# A nanobody against an anti-sigma factor antagonist

A serine at the start of a helix marked the center of this site on the anti-sigma factor antagonist from Actinomycetes. Acidic loops lay to one side of it, and a largely hydrophobic helical surface to the other.

Target sequence: MTAIENADRPGRLSFAHHVVDGIRVVTMRGEIDHDVKDLFEEALLTGGDGAPPPRIVVDLGGVTFMDSSGINVLVAAHRRVSGERGWLRIAAAQESVLRVLQLVGVDTFIPCHPAIEQALSG

Starting nanobody (VHH), the binder: EVQLVESGGGLVQPGRSLTLSCAASGFTVSDAIMTWYRQAPGKQRELVAFIVGGFTHYADSVKGRFTISRDNAKNSIYLQMNSLRPEDTALYYCAALRGRSYGSSYPYDYWGQGTQVTVSS

Predicted complex (target, then binder):
């Protein structure tokens, strides 16, 4: 009975993506911490289905928590995409997550928009 | 209990250098994003630099002049500030964003009280 399960825990991360006018929109749901750091990184960086340069909107509307692990991934993804002459933008971050992004200063170099539509138009 | 204590500020002439220190207790700096901010009177606080793991980032206004570093043995971070300009005058803050420990529900963002840097002839 006490087997450790990989089943759904409250706060586990899931994601989906789709393309809008050549922009990859990655929609995240759950909590982002160390336990899901690699999954989050994979979600942002492994979907090379768009034409260069990479253009990514990270929809954080379903994300209820983010710590330093998530910030590290966002910064690494931003640098990689920018090095390929693309961009990465954040959309719909909830108040608690937006506060964390602002605390670190990520919002000074990764645009944070209140909605996906705004992030898509720039 | 988490504490961040900045030191090393002072009055310096333009073109000179200063090293700021931020000593941390209650957590391990290598497990966190450590950030230097500054705030001049009447202005919004602005990012100066941060370090996480082996990764560093700098505001454009200080890139090439300032270097953030970490000393894990002293559980501290530093800001080496070279070629100082009057516009670098500000109160400099150290801040930390920790990762969530398993089972923790408390805030993970911490701030020091700041150290003043004044660049003036």
């Amino acid at each position: 009975m006490t087997a450790i399960e990989n089943a759904d825990r409250p706060g586990r991360l899931s994601f989906a993506h789709h393309v809008v006018d050549g922009i990859r929109v990655v929609t995240m749901r759950g909590e982002i911490d160390h336990d899901v750091k690699d999954l989050f990184e994979e979600a942002l960086l492994t979907g090379g289905d768009g034409a260069p340069p990479p253009r990514i909107v990270v929809d954080l509307g379903g994300v209820t928590f983010m710590d330093s692990s998530g910030i590290n991934v966002l910064v690494a993804a931003h640098r990689r995409v920018s090095g390929e002459r693309g961009w990465l933008r954040i959309a719909a971050a909830q108040e608690s997550v937006l506060r964390v992004l602002q605390l670190v200063g990520v919002d000074t170099f990764i645009p944070c928009h209140p909605a996906i539509e705004q992030a898509l138009s720039g | 209990e988490v504490q961040l204590v900045e030191s090393g500020g002072g009055l310096v002439q333009p073109g000179r250098s200063l090293t700021l220190s931020c000593a941390a207790s209650g957590f391990t700096v290598s497990d966190a994003i450590m950030t230097w901010y500054r705030q001049a009177p009447g202005k919004q606080r602005e990012l100066v630099a941060f370090i996480v793991g082996g990764f560093t980032h700098y505001a454009d206004s200080v890139k090439g002049r300032f270097t953030i570093s970490r000393d894990n043995a002293k559980n501290s971070i530093y800001l080496q500030m070279n070629s100082l300009r009057p516009e670098d005058t500000a109160l400099y803050y150290c801040a930390a964003l920790r990762g969530r420990s398993y089972g923790s529900s408390y805030p993970y963002d911490y701030w020091g009280q700041g150290t003043q840097v004044t660049v003036s002839s």

All structures were predicted, and the binding outcomes were computed from their interfaces rather than measured. Numbering is sequential along each chain and follows no antibody scheme.

At the start, the binder's Ile33 rested on that serine, Ser68. CDR2 covered target Asn72, Val75 and Phe109, framework residues Tyr37 and Trp111 met target Leu103, and Arg100 of CDR3 reached the acidic loops. Each mutant was compared with the baseline, the best design up to that point.

## 1. R98T

R98T made the nanobody less likely to bind, by the model. Arg98 in CDR3 had only grazed target Asp67 and Ser68, yet the threonine mutant could not be placed reliably. Such light contacts do not explain the loss; perhaps the arginine supported the loop's shape.

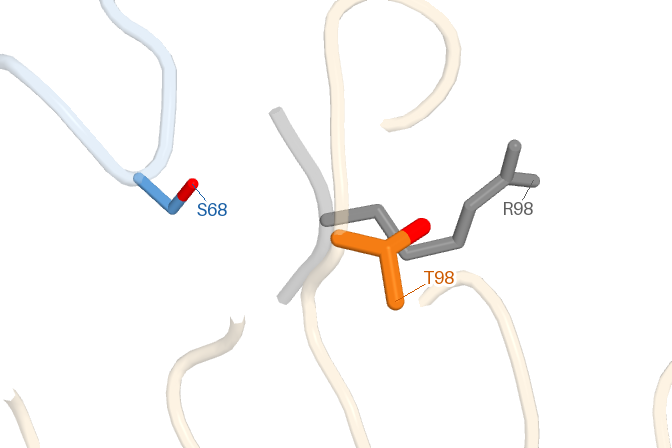
R98T beside target Ser68, with the old side chain gray, the new one orange and the target blue. In every panel, a dashed line is a polar contact in that particular model; the text goes by what most predictions agree on, which may be fewer bonds.

## 2. I33H

With I33H, predicted binding became less likely. Ile33 in CDR1 had nestled against target Ser68, Ile71 and Val104, and histidine left the binding geometry uncertain. Its ring may have been too wide for that space.

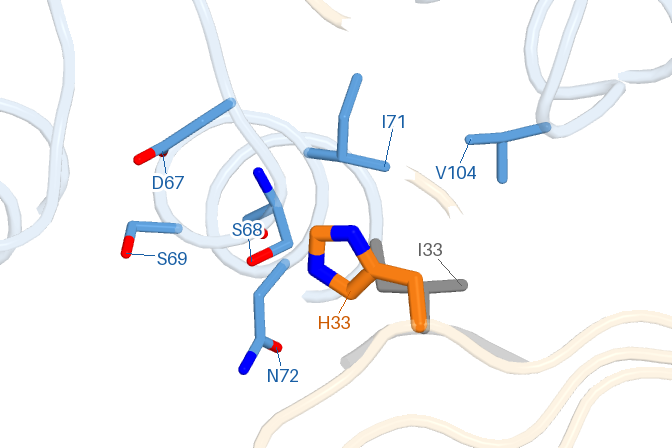
I33H laid onto the earlier design's pose, near target Ser68, Ile71 and Val104.

## 3. I33Y

The model rated I33Y far less likely to bind. Isoleucine's fit against target Ser68, Ile71 and Val104 again gave way to an unreliable complex. A larger ring bringing a larger penalty suggested limited room here.

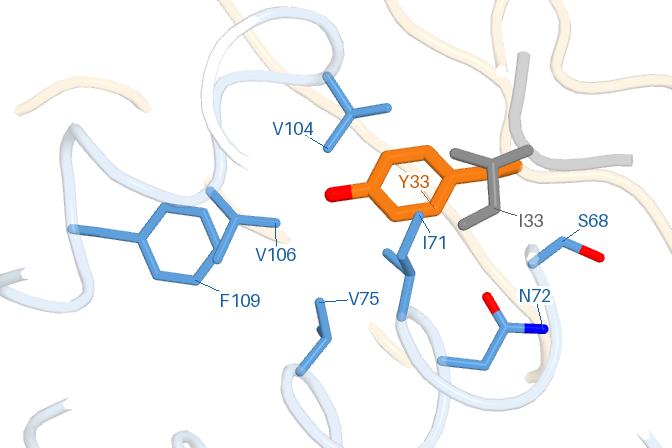
I33Y among target residues including Ser68, Ile71, Asn72 and Val104.

## 4. H57Y

H57Y left the design far less likely to bind in the prediction. His57 in CDR2 had leaned on target Phe109, whereas the mutant found no convincing placement. Tyrosine can also pack against phenylalanine, so an aromatic ring alone was apparently insufficient.

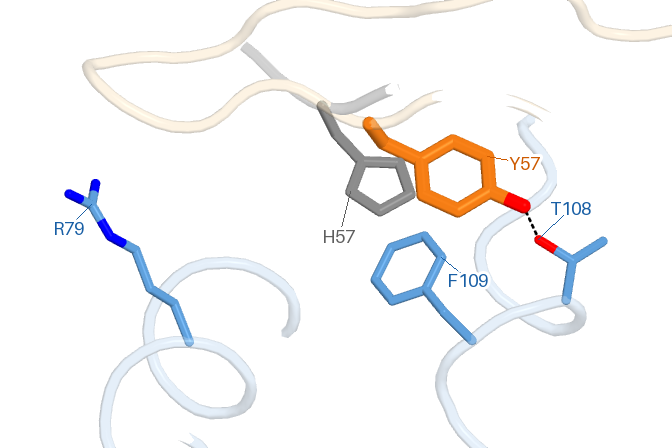
H57Y with target Arg79, Thr108 and Phe109.

## 5. G99R

The G99R mutant was more likely to bind, by the model, and became the baseline. Gly99 in CDR3 had offered a backbone hydrogen bond to target Ser68. Arginine kept it and laid its side chain against target His34, while the backbone of binder Arg98 gained a bond to Ser68. The added packing and firmer backbone anchoring plausibly both helped.

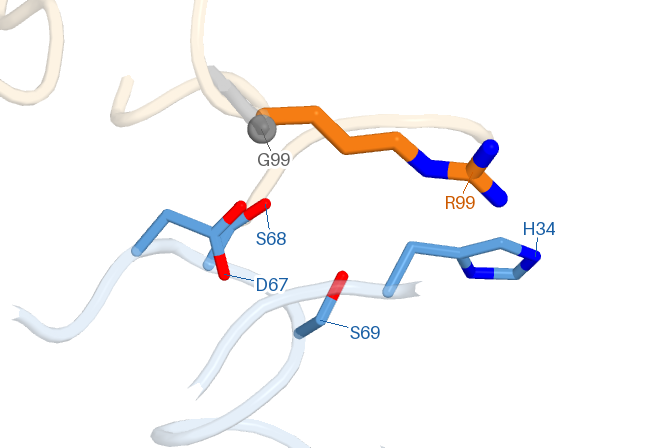
G99R with target His34, Asp67, Ser68 and Ser69.

## 6. F50I

F50I raised the modelled likelihood of binding and was carried forward. In the baseline, Phe50 of CDR2 had touched target Phe109. Isoleucine met target Val104 instead, and binder Phe55 picked up contact with Phe109. A smaller hydrophobic side chain may have let CDR2 settle more comfortably on this nonpolar patch.

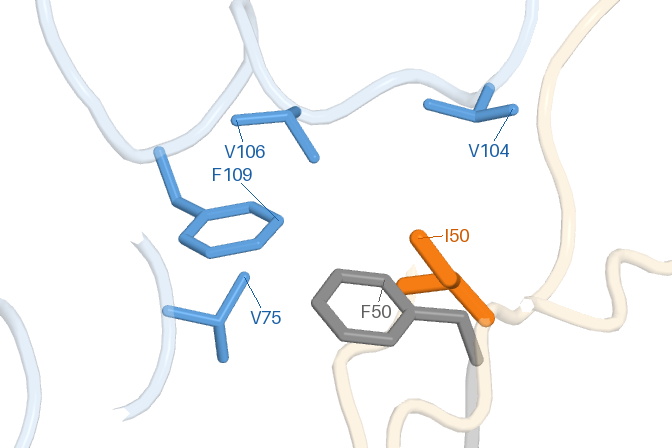
F50I with target Val75, Val104, Val106 and Phe109.

## 7. R98Y

Binding was predicted to be far less likely with R98Y. Binder Arg98 now bonded to target Ser68 main chain to main chain, and tyrosine yielded no dependable complex. Both threonine and tyrosine could in principle make that bond, so the arginine side chain probably mattered indirectly, perhaps through loop conformation or charge.

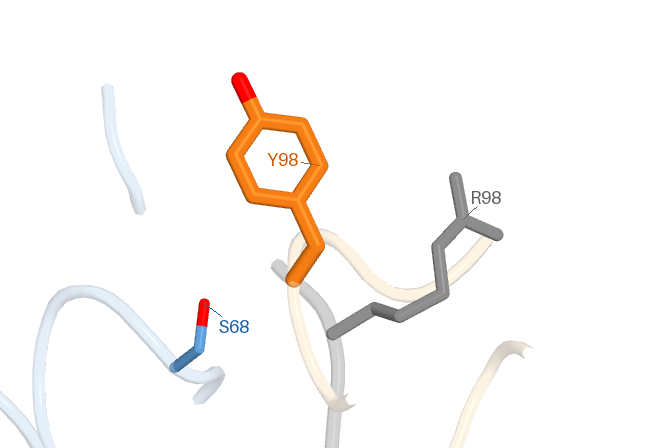
R98Y beside target Ser68.

## 8. S105T

S105T left the predicted chance of binding about the same and was not kept. Ser105 in CDR3 had brushed target Phe65, and threonine made no consistent contact. Binder Pro107 also came away from Phe65, suggesting that these peripheral contacts contributed little.

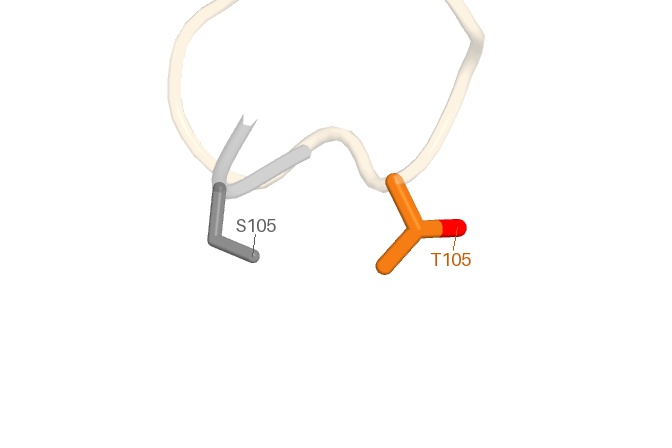
S105T, with the old binder laid onto the new pose and no target residue near enough to draw.

## 9. L97I

By the model, L97I was about as likely to bind as the baseline, so leucine stayed. Both isomers at this CDR3 position touched target Ser68, Val100 and Val104, and isoleucine added Leu103. Binder Thr35 gained a hydrogen bond to the target's Val104 backbone, and binder Ile50 reached target Phe109. Hydrogen bonds from binder His57 to target Thr108 and from binder Arg99 to target His34 disappeared, possibly cancelling those gains.

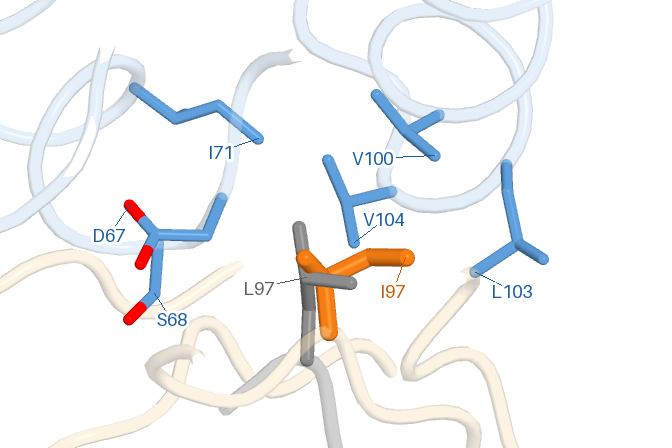
L97I among target residues including Ser68, Val100, Leu103 and Val104.

## 10. V52F

V52F lowered the computed likelihood of binding. Phenylalanine in CDR2 met the same target residues as valine, Asn72 and Val75. Elsewhere, binder Leu97 reached target Leu103, binder Tyr108 replaced Pro107 on target Phe65, and binder Asp109 formed a salt bridge with target Arg99. Those changes do not account for the decline, though the ring may have been too bulky against the helix.

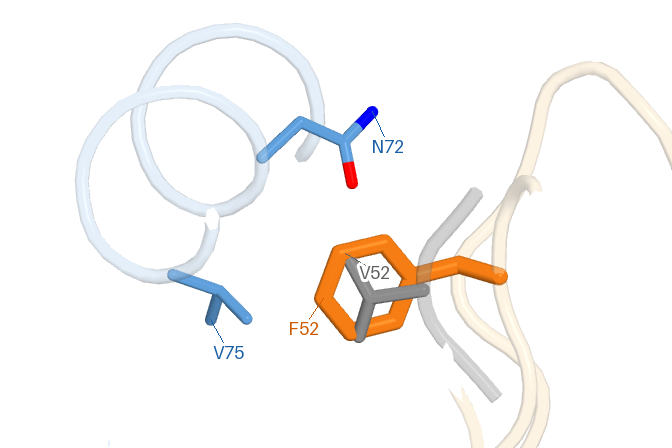
V52F with target Asn72 and Val75.

## 11. R100L

The R100L mutant was far less likely to bind, according to the model. Arg100 in CDR3 had formed salt bridges with target Glu31 and Asp33, lain against Phe65 and bonded through its backbone to Asp67. With leucine, the complex was poorly defined. Pairing with the acidic loop, which leucine cannot do, apparently outweighed any repulsion from nearby target Arg12.

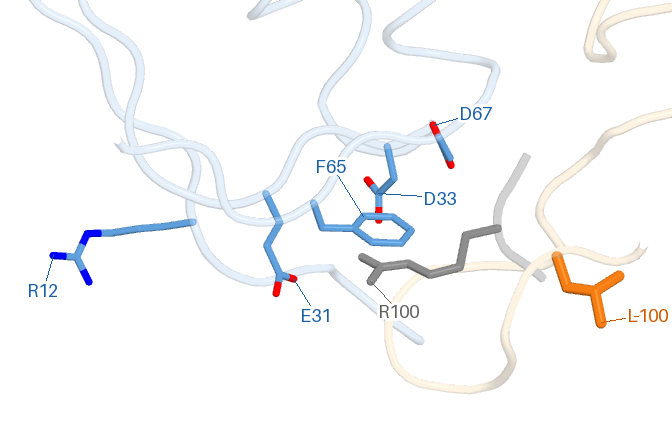
R100L with target Arg12, Glu31, Asp33, Phe65 and Asp67.

## 12. H57R

H57R made modelled binding far less likely. In this baseline, binder His57 both hydrogen-bonded to target Thr108 and rested on Phe109, while the arginine mutant had no trustworthy orientation. A long, charged side chain probably could not reproduce that compact arrangement.

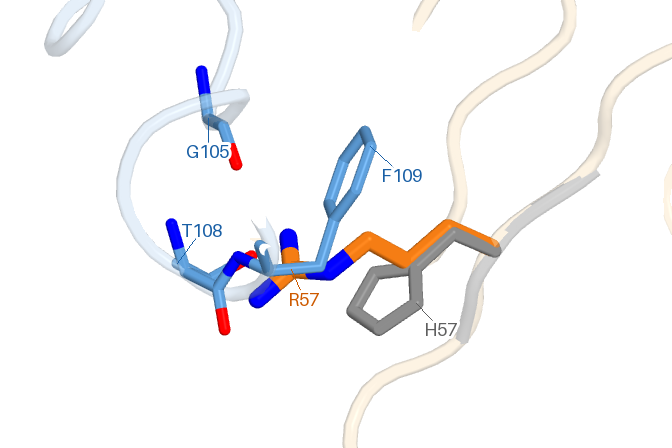
H57R laid onto the earlier design's pose, near target Gly105, Thr108 and Phe109.

## 13. H57N

The prediction for H57N was also a design far less likely to bind. No reliable interface replaced histidine's contacts with target Thr108 and Phe109. Asparagine can mimic some of histidine's hydrogen bonding but lacks its ring. Together with tyrosine and arginine, it suggested that binder position 57 needed compactness, polarity and a flat ring all at once.

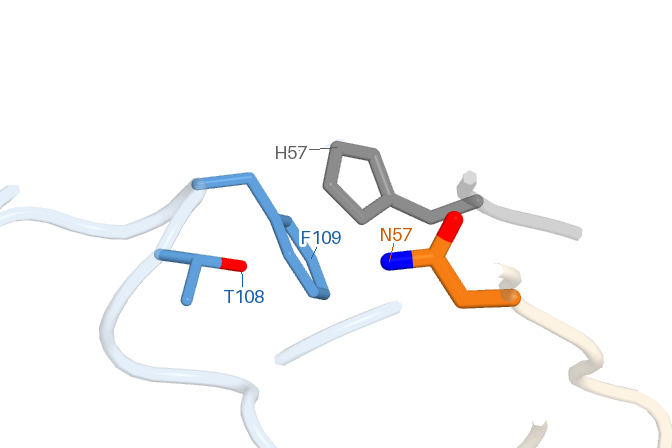
H57N with target Thr108 and Phe109.

## 14. I33T

I33T made the nanobody far more likely to bind, by the model, and joined the baseline. Threonine retained isoleucine's packing against target Ile71 and Val104, but engaged target Ser68 through side-chain and backbone hydrogen bonds. A small, branched residue bearing both a methyl and a hydroxyl seemed well matched to this tight, partly polar spot.

Nearby, binder Thr35 and Tyr37 gained hydrogen bonds to the target backbone at Val104 and Gly105, respectively. Binder Ile50 shifted from target Val104 to Gly105, while binder Leu47 left Gly105 and binder Phe55 left target Phe109.

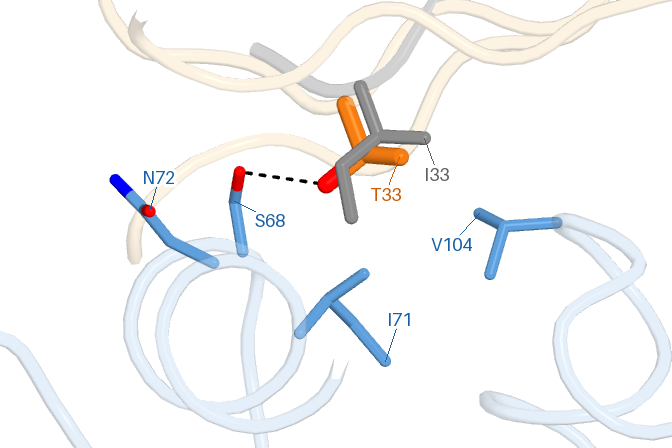
I33T with target Ser68, Ile71, Asn72 and Val104.

## 15. D31N

The modelled likelihood of binding was essentially unchanged by D31N, and aspartate was retained. Either residue at this CDR1 position bonded to target Ser68 through its backbone, which probably explains why removing the charge mattered so little.

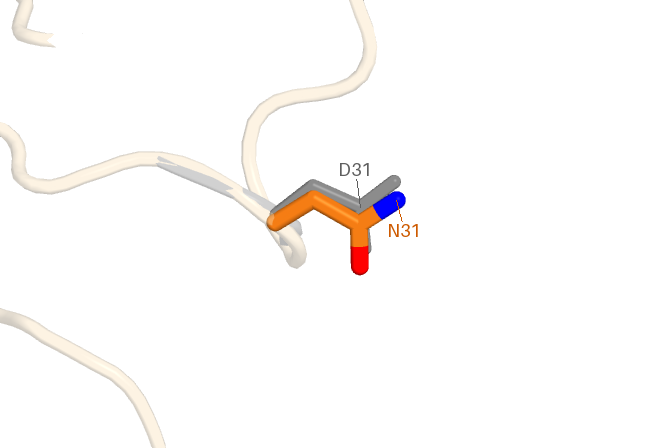
D31N, with no target residue close enough to be shown.

## 16. T35P

With T35P, the model judged binding less likely. Thr35 in CDR1 had both touched target Val104 and hydrogen-bonded to its backbone; proline, which cannot donate a hydrogen bond, kept only the packing. Binder Thr33 also lost its bonds to target Ser68, and binder Leu47, Ile50 and Phe55 regained the contacts they had before I33T. That packing apparently could not make up for the lost polar bonds.

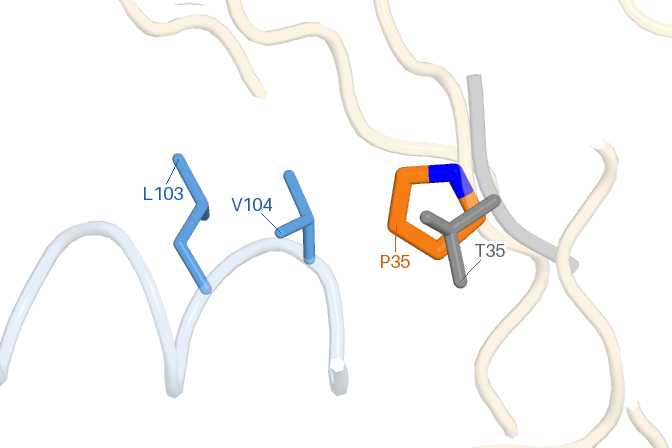
T35P with target Leu103 and Val104.

## 17. V52Y

V52Y gave a mutant predicted to be far less likely to bind. Tyrosine still lay on target Asn72 and Val75, as valine had, but binder Thr33 lost its packing against target Ile71, as did binder Thr35 against target Val104. As with phenylalanine, excess bulk was a plausible cause, here perhaps loosening the neighboring CDR1.

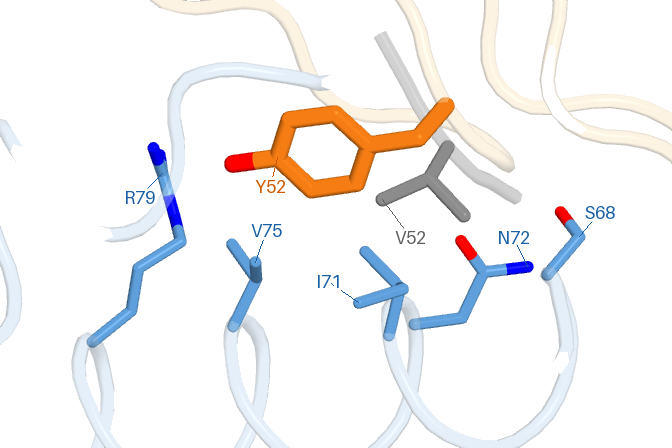
V52Y with target Ser68, Ile71, Asn72, Val75 and Arg79.

## The highest-ranked design

The best of the series was I33T/F50I/G99R. Its interface was confidently predicted, and by the model it was far more likely to bind than the start.

Final sequence: EVQLVESGGGLVQPGRSLTLSCAASGFTVSDATMTWYRQAPGKQRELVAIIVGGFTHYADSVKGRFTISRDNAKNSIYLQMNSLRPEDTALYYCAALRRRSYGSSYPYDYWGQGTQVTVSS

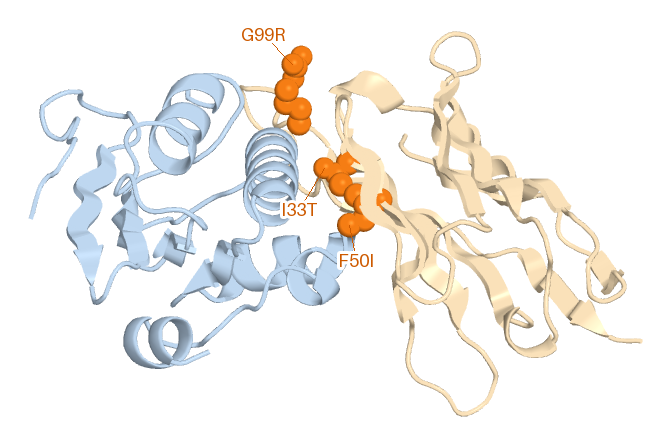
The whole final complex, with the target pale blue, the binder pale orange and the I33T/F50I/G99R side chains as orange spheres.

## What this target wants from a binder

Around target Ser68, the predictions favored hydrogen bonds, supplied by the binder's small Thr33 and the backbones of its residues 31 and 98. Toward the target's loops they favored arginines in CDR3: Arg100 for target Glu31 and Asp33, Arg99 for target His34, and Arg98 for reasons the contacts left unclear.

On the helical surface, they favored modest hydrophobic side chains: isoleucine at binder position 50, valine at 52, and leucine or isoleucine at 97. Binder His57, against target Phe109, outranked every replacement tried. Binder Thr35 and Tyr37 hydrogen-bonded to the target backbone around Val104, although Tyr37 was never varied.

The substitutions to avoid, by these predictions, were rings at binder positions 33 and 52, proline at 35, and replacement of His57, Arg98 or Arg100. Conservative changes at binder positions 31 and 105 made little predicted difference.